The binder covers a patch of the flavin prenyltransferase UbiX where a helix, carrying an exposed phenylalanine among charged side chains, lies beside several loops.

Target sequence: MKKKIVVAITGASGAIYARLLLEKLSQLNDQIQEVAVVMSDNAKDVWRFELDNEDFSKYDYHFYAKNDFMAPFASGSARFDTMVIVPCSMGTLGRIAGGISDDLITRAADVILKERRKLILVARDTPLNLIHIRNMETVTEAGGIICPAIPSYYSKPKTIEELAMTVVNRVIDLIGLEHDSYRWSEE

Starting design, a 68-residue minibinder with three helices: QTMREGWEYVDSLPPEDRAKMLALMKEVKAERLAAGQLIVITGDSPDDLEQTARNFLAVLEVAKRRLQ

Folding the sequences together gives this model.
Amino acid sequence: MKKKIVVAITGASGAIYARLLLEKLSQLNDQIQEVAVVMSDNAKDVWRFELDNEDFSKYDYHFYAKNDFMAPFASGSARFDTMVIVPCSMGTLGRIAGGISDDLITRAADVILKERRKLILVARDTPLNLIHIRNMETVTEAGGIICPAIPSYYSKPKTIEELAMTVVNRVIDLIGLEHDSYRWSEE
Amino acid sequence: QTMREGWEYVDSLPPEDRAKMLALMKEVKAERLAAGQLIVITGDSPDDLEQTARNFLAVLEVAKRRLQ
């Protein structure tokens, strides 16, 4: 069954992860019914700085503002089955853990969790304080998946893009999409 | 000054100047990263977000001077 995916982009450093995910999803159209994107205002500013003002609208996705509660994924009836927050700020994580749904990103996460659908949080912060860790525990208990932005080095990546793709490929696996990637196991 | 105010300044420039400013900012960012002059951000706390803004503003200020 084709996936309906929400991609939420917050203002944590790591816009490259979001860019690479959107690119990879565009290559997997045969498995995807819809991708909806929501970006915070901070995410747009960080994207422009980190990615040299690259135009995020070049991707053929529907982009929603974080205050657009008319977006379909603000309701469980739209049947979006997966949500990815990439990168996920500790502030966003904390609001989700606290049951706060005061913008479109946290509302969509609340809907995904209450419908027992898949929520993937690409957390990026170091070091972590006890509050961060307890919030991760709470989200995990509620059924969310904490997928830290921790790259793998076994494939010996030679570029920043290759390194960041090791995280993105893990996210693609967690979504449940088939893709070509480096894997340890051979057939 | 905030990162948003900095982008608003860039966006307010006439089109020719805006294109030149964006190219200069890309160049300055690369130079300062290669020289180790931007503090690498590993977290997203309020202090880390302020450091991102400081990195951005440092790049913007150098680019402004070069545009003149």
């Amino acid at each position: 069954m084709k996936k309906k995916i929400v991609v939420a982009i917050t203002g944590a450093s790591g816009a490259i992860y979001a860019r690479l995910l959107l690119e990879k999803l565009s290559q997997l159209n045969d498995q995807i019914q819809e991708v909806a994107v929501v970006m915070s205002d901070n995410a747009k500013d960080v994207w422009r700085f980190e990615l040299d003002n690259e135009d995020f609208s070049k991707y053929d996705y529907h982009f929603y503002a974080k205050n657009d509660f008319m977006a379909p994924f603000a309701s469980g009836s739209a049947r979006f089955d997966t949500m990815v927050i990439v990168p996920c700020s500790m502030g966003t994580l904390g609001r989700i853990a606290g049951g706060i749904s005061d913008d479109l990103i946290t509302r969509a996460a609340d809907v995904i969790l209450k419908e027992r659908r898949k929520l993937i949080l690409v957390a990026r912060d170091t070091p972590l304080n006890l509050i961060h860790i307890r919030n991760m525990e709470t989200v995990t208990e509620a059924g969310g998946i904490i997928c830290p932005a921790i790259p793998s080095y076994y494939s010996k990546p030679k570029t920043i893009e290759e390194l960041a793709m090791t995280v993105v490929n893990r996210v693609i696996d967690l979504i449940g999409l088939e893709h070509d990637s480096y894997r340890w196991s051979e057939e | 000054q905030t990162m948003r105010e900095g982008w608003e300044y860039v966006d307010s420039l006439p089109p020719e100047d805006r294109a030149k400013m964006l190219a200069l900012m890309k160049e300055v960012k690369a130079e300062r990263l290669a020289a180790g002059q931007l503090i690498v951000i590993t977290g997203d706390s309020p202090d880390d977000l302020e450091q991102t803004a400081r990195n951005f503003l440092a790049v913007l200020e150098v680019a402004k001077r070069r545009l003149q």

Every structure and outcome here is computed, and none has been confirmed by experiment.

Step 1. Looked at histidine in place of Lys29 and glutamine in place of Asp44 today. Binder Lys29, on helix 2, forms a salt bridge with target Asp52 and hydrogen-bonds to the backbone of target Phe49 and Glu50; binder loop residue Asp44 grazes target Asp125. Predicted call: greatly reduces binding. The variant has no reliable placement, perhaps because histidine lacks lysine's reach and steady charge. The starting design remains the current lead.

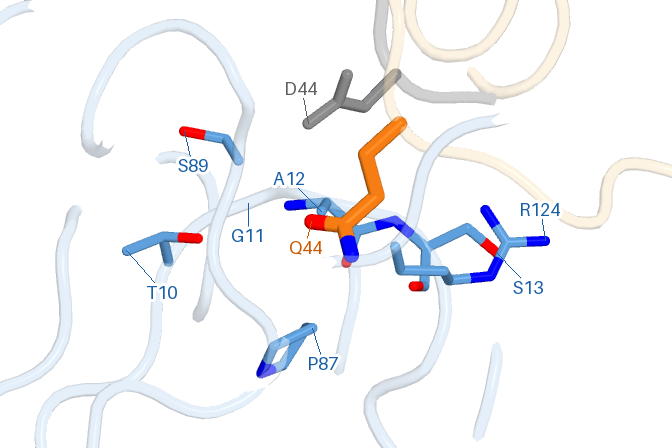
Glutamine (orange) in place of Asp44 (gray), overlaid on the earlier pose near target Ser13, Ser89 and Arg124 (blue). Only one of the repeated predictions is pictured each time, with dashes for its possible hydrogen bonds; the text follows the consensus of the predictions, so the two can differ.

Step 2 puts proline in place of Ile41, whose loop backbone hydrogen-bonds to target Arg124, and isoleucine in place of Thr52, which meets target Phe49 from helix 3. Given these edits, the variant is expected to surpass the current lead in binding. Pro41 makes no lasting contact, but Ile52 lies against target Ser13, Val46 and Phe49, and binder Asp48 settles onto target Ala12 and Ser13. Fuller nonpolar packing is a plausible reason, though neither edit is tested alone. Both carry forward.

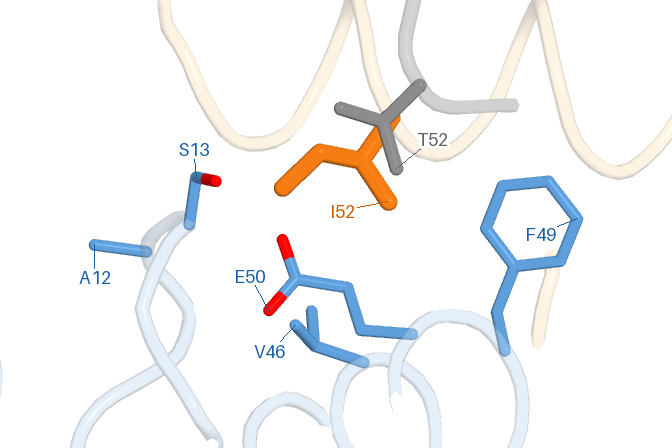
Isoleucine in place of Thr52, with target Ser13, Val46 and Phe49.

Step 3 tries glutamate in place of Asp48 and isoleucine in place of Leu49, both on helix 3. Asp48 pairs with target Arg124 and bonds to the backbone of target Ser13; Leu49 rests on target Asn42. After these edits, the binder shows a predicted loss in affinity relative to the current lead. No dependable complex emerges, suggesting that length or branching matters here even when the chemistry is conserved.

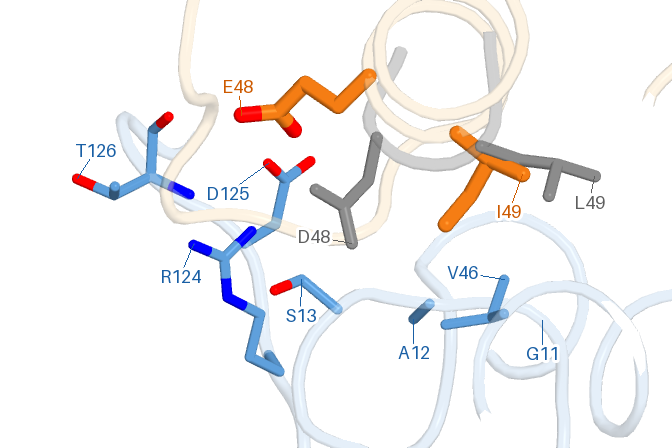
Glutamate in place of Asp48 and isoleucine in place of Leu49, overlaid on the earlier pose near target Ser13 and Arg124.

Step 4. Looked at isoleucine in place of Lys29, the partner of target Asp52, and histidine in place of Leu49, beside target Asn42. Predicted call: sharply reduces binding. The binder's position becomes uncertain. As in step 1, removing the lysine's salt bridge may contribute.

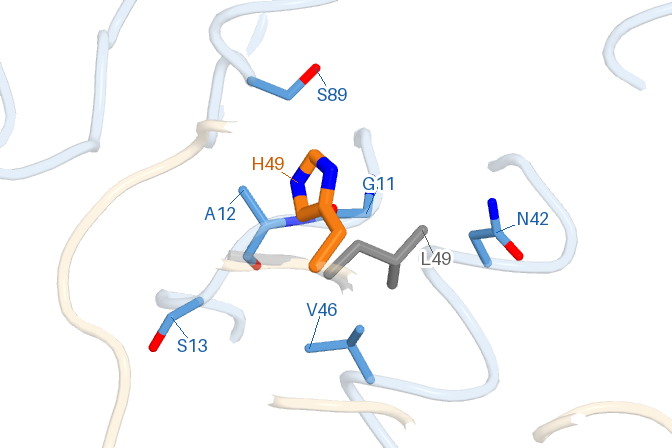
Histidine in place of Leu49, overlaid on the earlier pose near target Ala12 and Asn42.

Step 5 puts tryptophan in place of Asp48, the partner of target Arg124, and tyrosine in place of both Phe56 and Val59, which touch target Phe49 from helix 3. Given these edits, the variant is expected to fall far short of the current lead in binding. It finds no convincing fit; three larger side chains probably crowd this face.

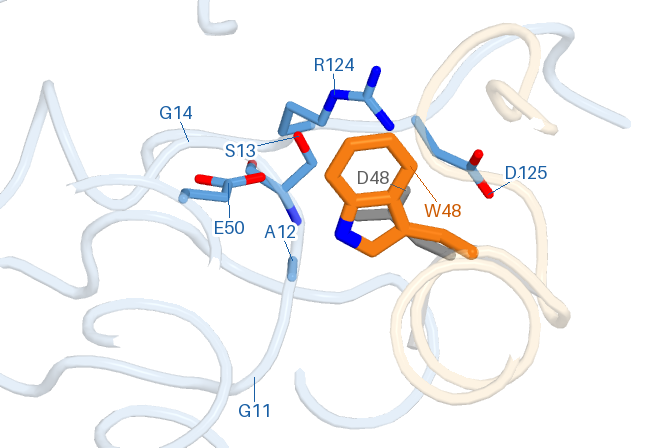
Tryptophan in place of Asp48, overlaid on the earlier pose near target Ser13, Glu50 and Arg124.

Step 6 tries methionine in place of Gln1 and serine in place of Asp44, where neither old residue holds a steady contact. After these edits, modelled affinity is about level with the current lead. Ser44 only brushes target Asp125, and small shifts elsewhere, including binder Pro41 meeting target Ser13, seem to bring no net benefit. Neither edit is kept.

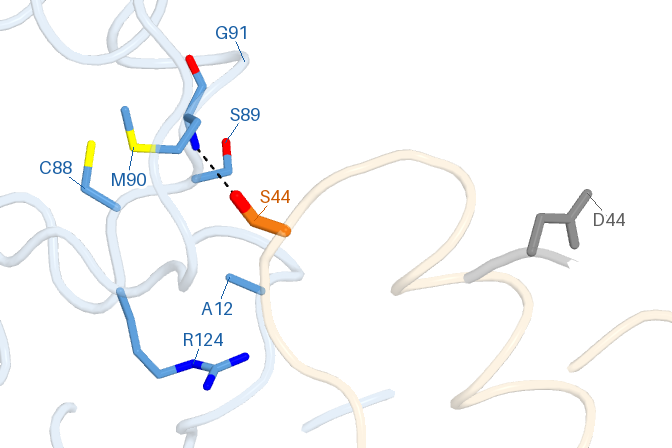
Serine in place of Asp44, with the old binder overlaid on the new pose near target Ser89, Met90 and Arg124.

Step 7. Looked at tryptophan in place of both Arg18 and Asp48. Arg18, on helix 2, pairs with target Glu54 while lying near the like-charged target Arg48; Asp48 holds target Ser13 and Arg124. Predicted call: greatly reduces binding. No trustworthy placement results, plausibly because two salt bridges give way to bulky rings.

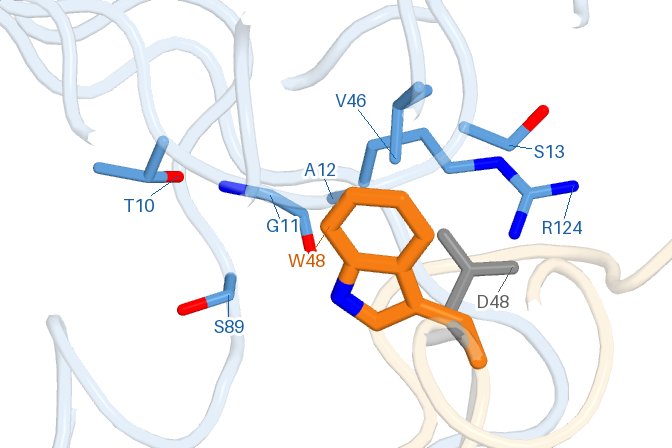
Tryptophan in place of Asp48, overlaid on the earlier pose near target Ser13, Val46 and Arg124.

Step 8 puts arginine in place of Met3, arginine in place of Lys26 and lysine in place of Leu49. The old residues, one per helix, lean on target Asp45, Asp52 and Asn42 respectively. Given these edits, the variant is expected to bind far less well than the current lead. Its docking is unresolved, so contacts offer no explanation, but adding positive charge near this acidic surface is apparently not enough.

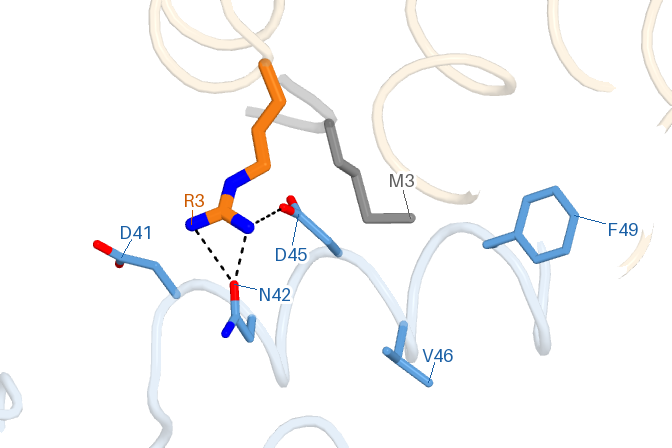
Arginine in place of Met3, with target Asp45, Val46 and Phe49.

Step 9 tries arginine in place of Asp48, which pairs with target Arg124, and serine in place of Phe56, which touches target Phe49. After these edits, the binder shows a large computed loss in affinity. There is no clear bound arrangement. Charge repulsion and lost aromatic packing are both likely costs.

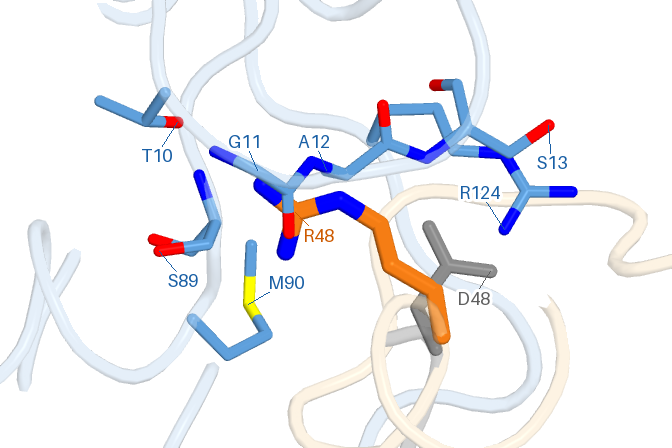
Arginine in place of Asp48, overlaid on the earlier pose near target Ser13, Ser89 and Arg124.

Step 10. Looked at isoleucine in place of Pro41, serine in place of Asp44 and glutamine in place of Leu49 today. Of the old residues, only Leu49 has a steady partner, target Asn42. Predicted call: greatly enhances binding.

The binder shifts. Ile41 regains its backbone bond to target Arg124 and touches target Ser13. Ser44 nestles against target Ser89 and hydrogen-bonds to target Asp125 and the backbone of target Met90. Gln49 bonds to target Asn42 and the backbone of target Gly11, while binder Thr42 pairs backbone to backbone with target Thr126. The same serine does little in step 6, so it probably needs one or both companion edits to seat the loop. All three carry forward.

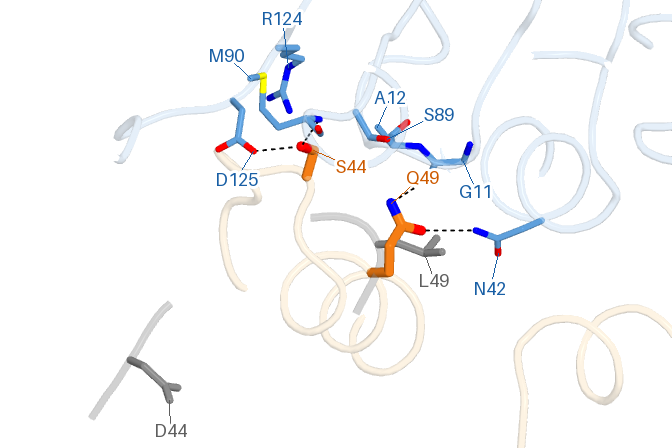
Glutamine in place of Leu49 and serine in place of Asp44, with target Gly11, Asn42, Met90 and Asp125.

Step 11 puts phenylalanine in place of Ser44, aspartate in place of Gln49 and serine in place of Asn55. Ser44 and Gln49 make the bonds just described, and Asn55 touches target Phe49 from helix 3. Given these edits, expected binding falls far below the current lead. The binder moves: Phe44 reaches target Tyr17, Pro151, Leu163 and Ala164, Asp49 pairs with target Arg124 but nears target Asp125, and binder Ile41 and Thr42 lose their backbone bonds. The ring probably cannot fit the serine's niche.

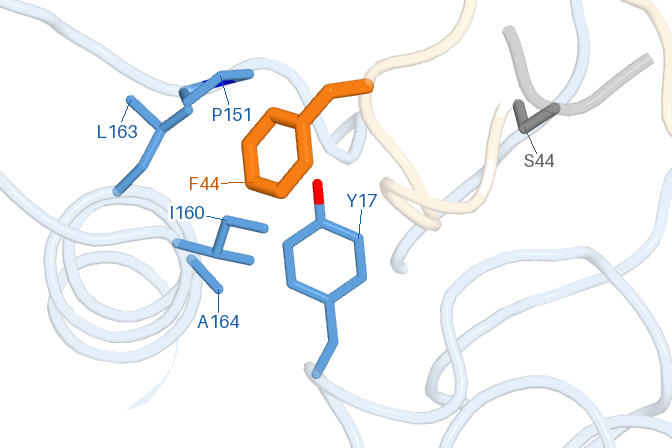
Phenylalanine in place of Ser44, with the old binder overlaid on the new pose near target Tyr17, Pro151 and Leu163.

Step 12 tries tyrosine in place of Ile41, which contacts target Ser13 and Arg124, and isoleucine in place of Asn55, beside target Phe49. After these edits, predicted affinity drops steeply. Ile55 keeps its partner, but Tyr41 has no stable contact and binder Thr42 releases target Thr126, suggesting an unseated loop.

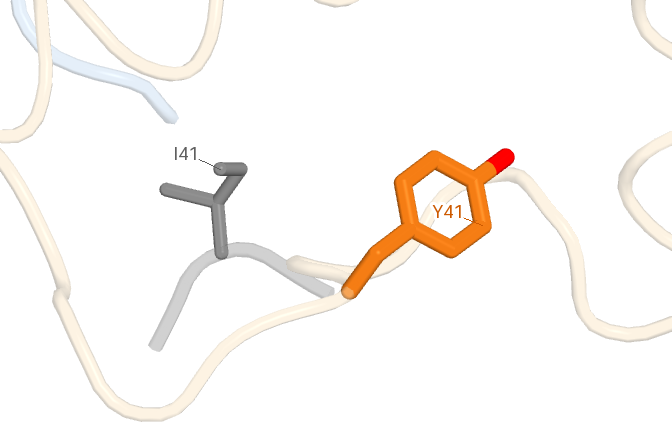
Tyrosine in place of Ile41, with the old binder overlaid on the new pose and no target residue near enough to draw.

Step 13. Looked at methionine in place of both Gln1, at the binder's tip, and Arg32, on helix 2; neither steadily touches the target. Predicted call: enhances binding. The methionines make no steady contact either. Binder Arg18 regains its salt bridge with target Glu54, though binder Asp11 also approaches that like charge, so the contacts do not clearly explain the gain. Both edits carry forward.

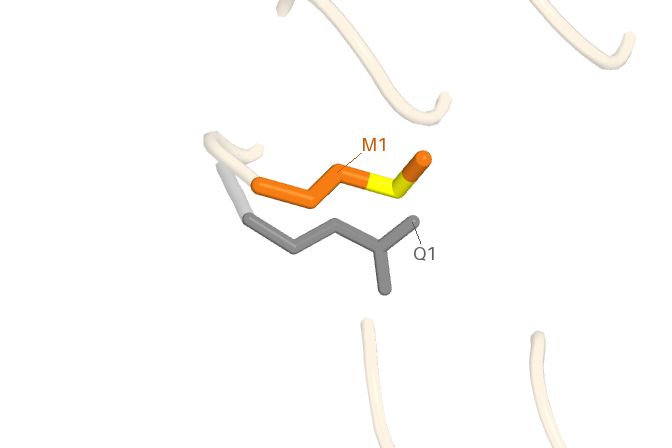
Methionine in place of Gln1, with no target residue near enough to draw.

Step 14 puts tyrosine in place of Gly43, a loop residue skimming target Arg124, Asp125 and Thr126, and leucine in place of Phe56, against target Phe49. Given these edits, the variant is expected to fall far short of the current lead in binding. Tyr43 meets target Thr126 and Leu56 still reaches target Phe49, but binder Met3 loses that ring. A crowded loop or thinner packing could be responsible.

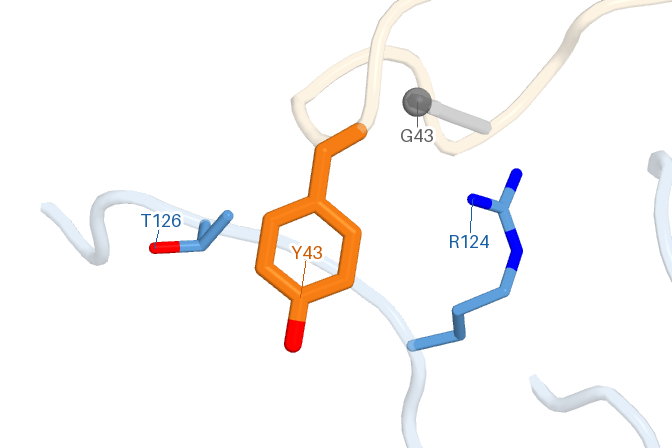
Tyrosine in place of Gly43, with the old binder overlaid on the new pose near target Arg124 and Thr126.

Step 15 tries valine in place of Ile41, which contacts target Ser13 and Arg124, and histidine in place of Gln49, which now rests on target Ala12. After these edits, the binder shows a modelled loss in affinity. Val41 keeps the backbone bond but no longer reaches target Ser13, and His49 only grazes target Gly11. Both seem to fit this target loop more loosely.

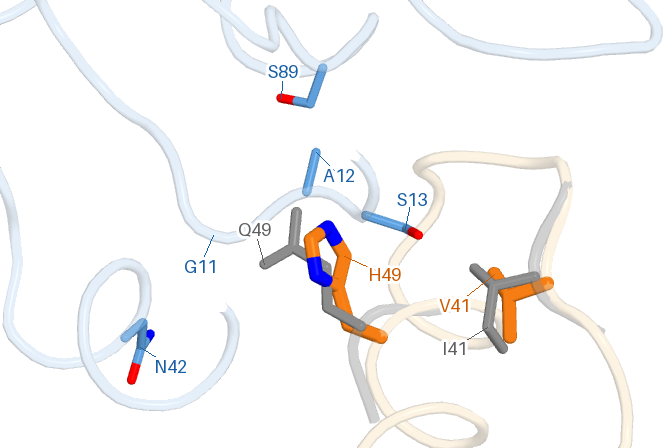
Histidine in place of Gln49 and valine in place of Ile41, with target Gly11, Ala12 and Ser13.

Step 16. Looked at arginine in place of Lys26, histidine in place of Ile41 and leucine in place of Ser44. Lys26 touches target Asp52, Ile41 target Ser13 and Arg124, and Ser44 target Ser89, Met90 and Asp125. Predicted call: greatly reduces binding. Arg26 retains its contact, but His41 disengages and Leu44 merely leans on target Asp125. The loop's lost hydrogen bonds are the likely cost.

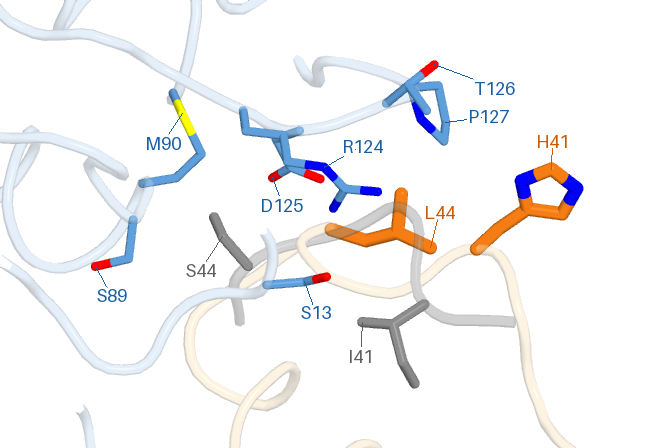
Leucine in place of Ser44 and histidine in place of Ile41, with target Ser13, Met90, Arg124 and Asp125.

Step 17 puts proline in place of Ile52, which lies against target Ser13 and Val46, and phenylalanine in place of Asn55, beside target Phe49. Given these edits, expected binding is far weaker than in the current lead. The binder shifts, with Phe55 on target Phe49 and Pro52 scarcely reaching it. Proline lacks a backbone hydrogen-bond donor and probably distorts helix 3.

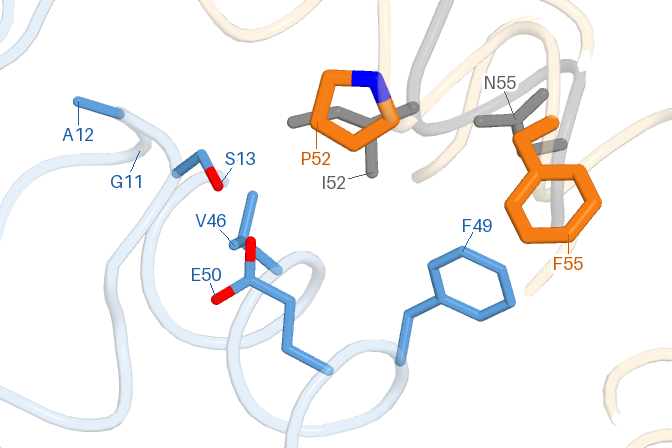
Proline in place of Ile52 and phenylalanine in place of Asn55, with target Ser13, Val46 and Phe49.

The best design overall comes from step 13. It carries Met1, Met32, Ser44, Gln49 and Ile52, has a confidently modelled interface, and is predicted to bind far better than the start.

Final sequence: MTMREGWEYVDSLPPEDRAKMLALMKEVKAEMLAAGQLIVITGSSPDDQEQIARNFLAVLEVAKRRLQ

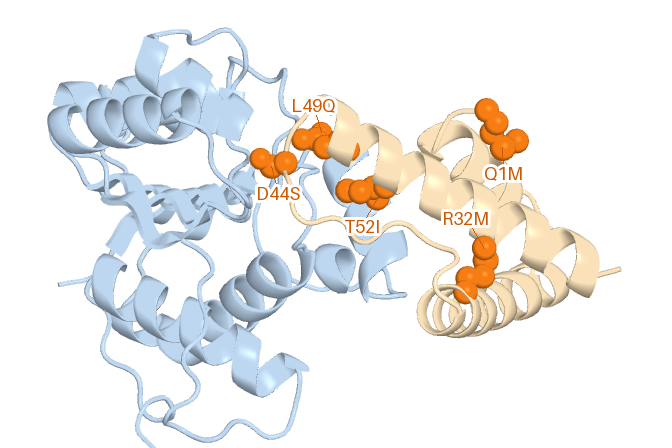
The whole final complex, with the target pale blue, the binder pale orange and side chains that differ from the start as orange spheres.

The predictions favor a binder that surrounds target Phe49 with mostly nonpolar side chains, here Met3, Trp7, Phe56 and Val59 alongside Asn55, while Ile52 covers target Ser13 and Val46. Complementary charges line that patch: binder Arg4 meets target Asp41 and Asp45, binder Asp11 target Arg48, binder Arg18 target Glu54, and binder Lys29 target Asp52. Against the target's loops, they favor isoleucine at binder position 41, backbone pairing through Thr42, a small hydrogen-bonding serine at 44 and glutamine at 49.

They disfavor bulky replacements at binder positions 43 and 44, aromatic rings at 41, proline within helix 3 and removal of Lys29. Every variant replacing binder Asp48 also fares worse, although that residue is not among the final contacts. Because the edits always come in groups, each single-position preference remains an inference.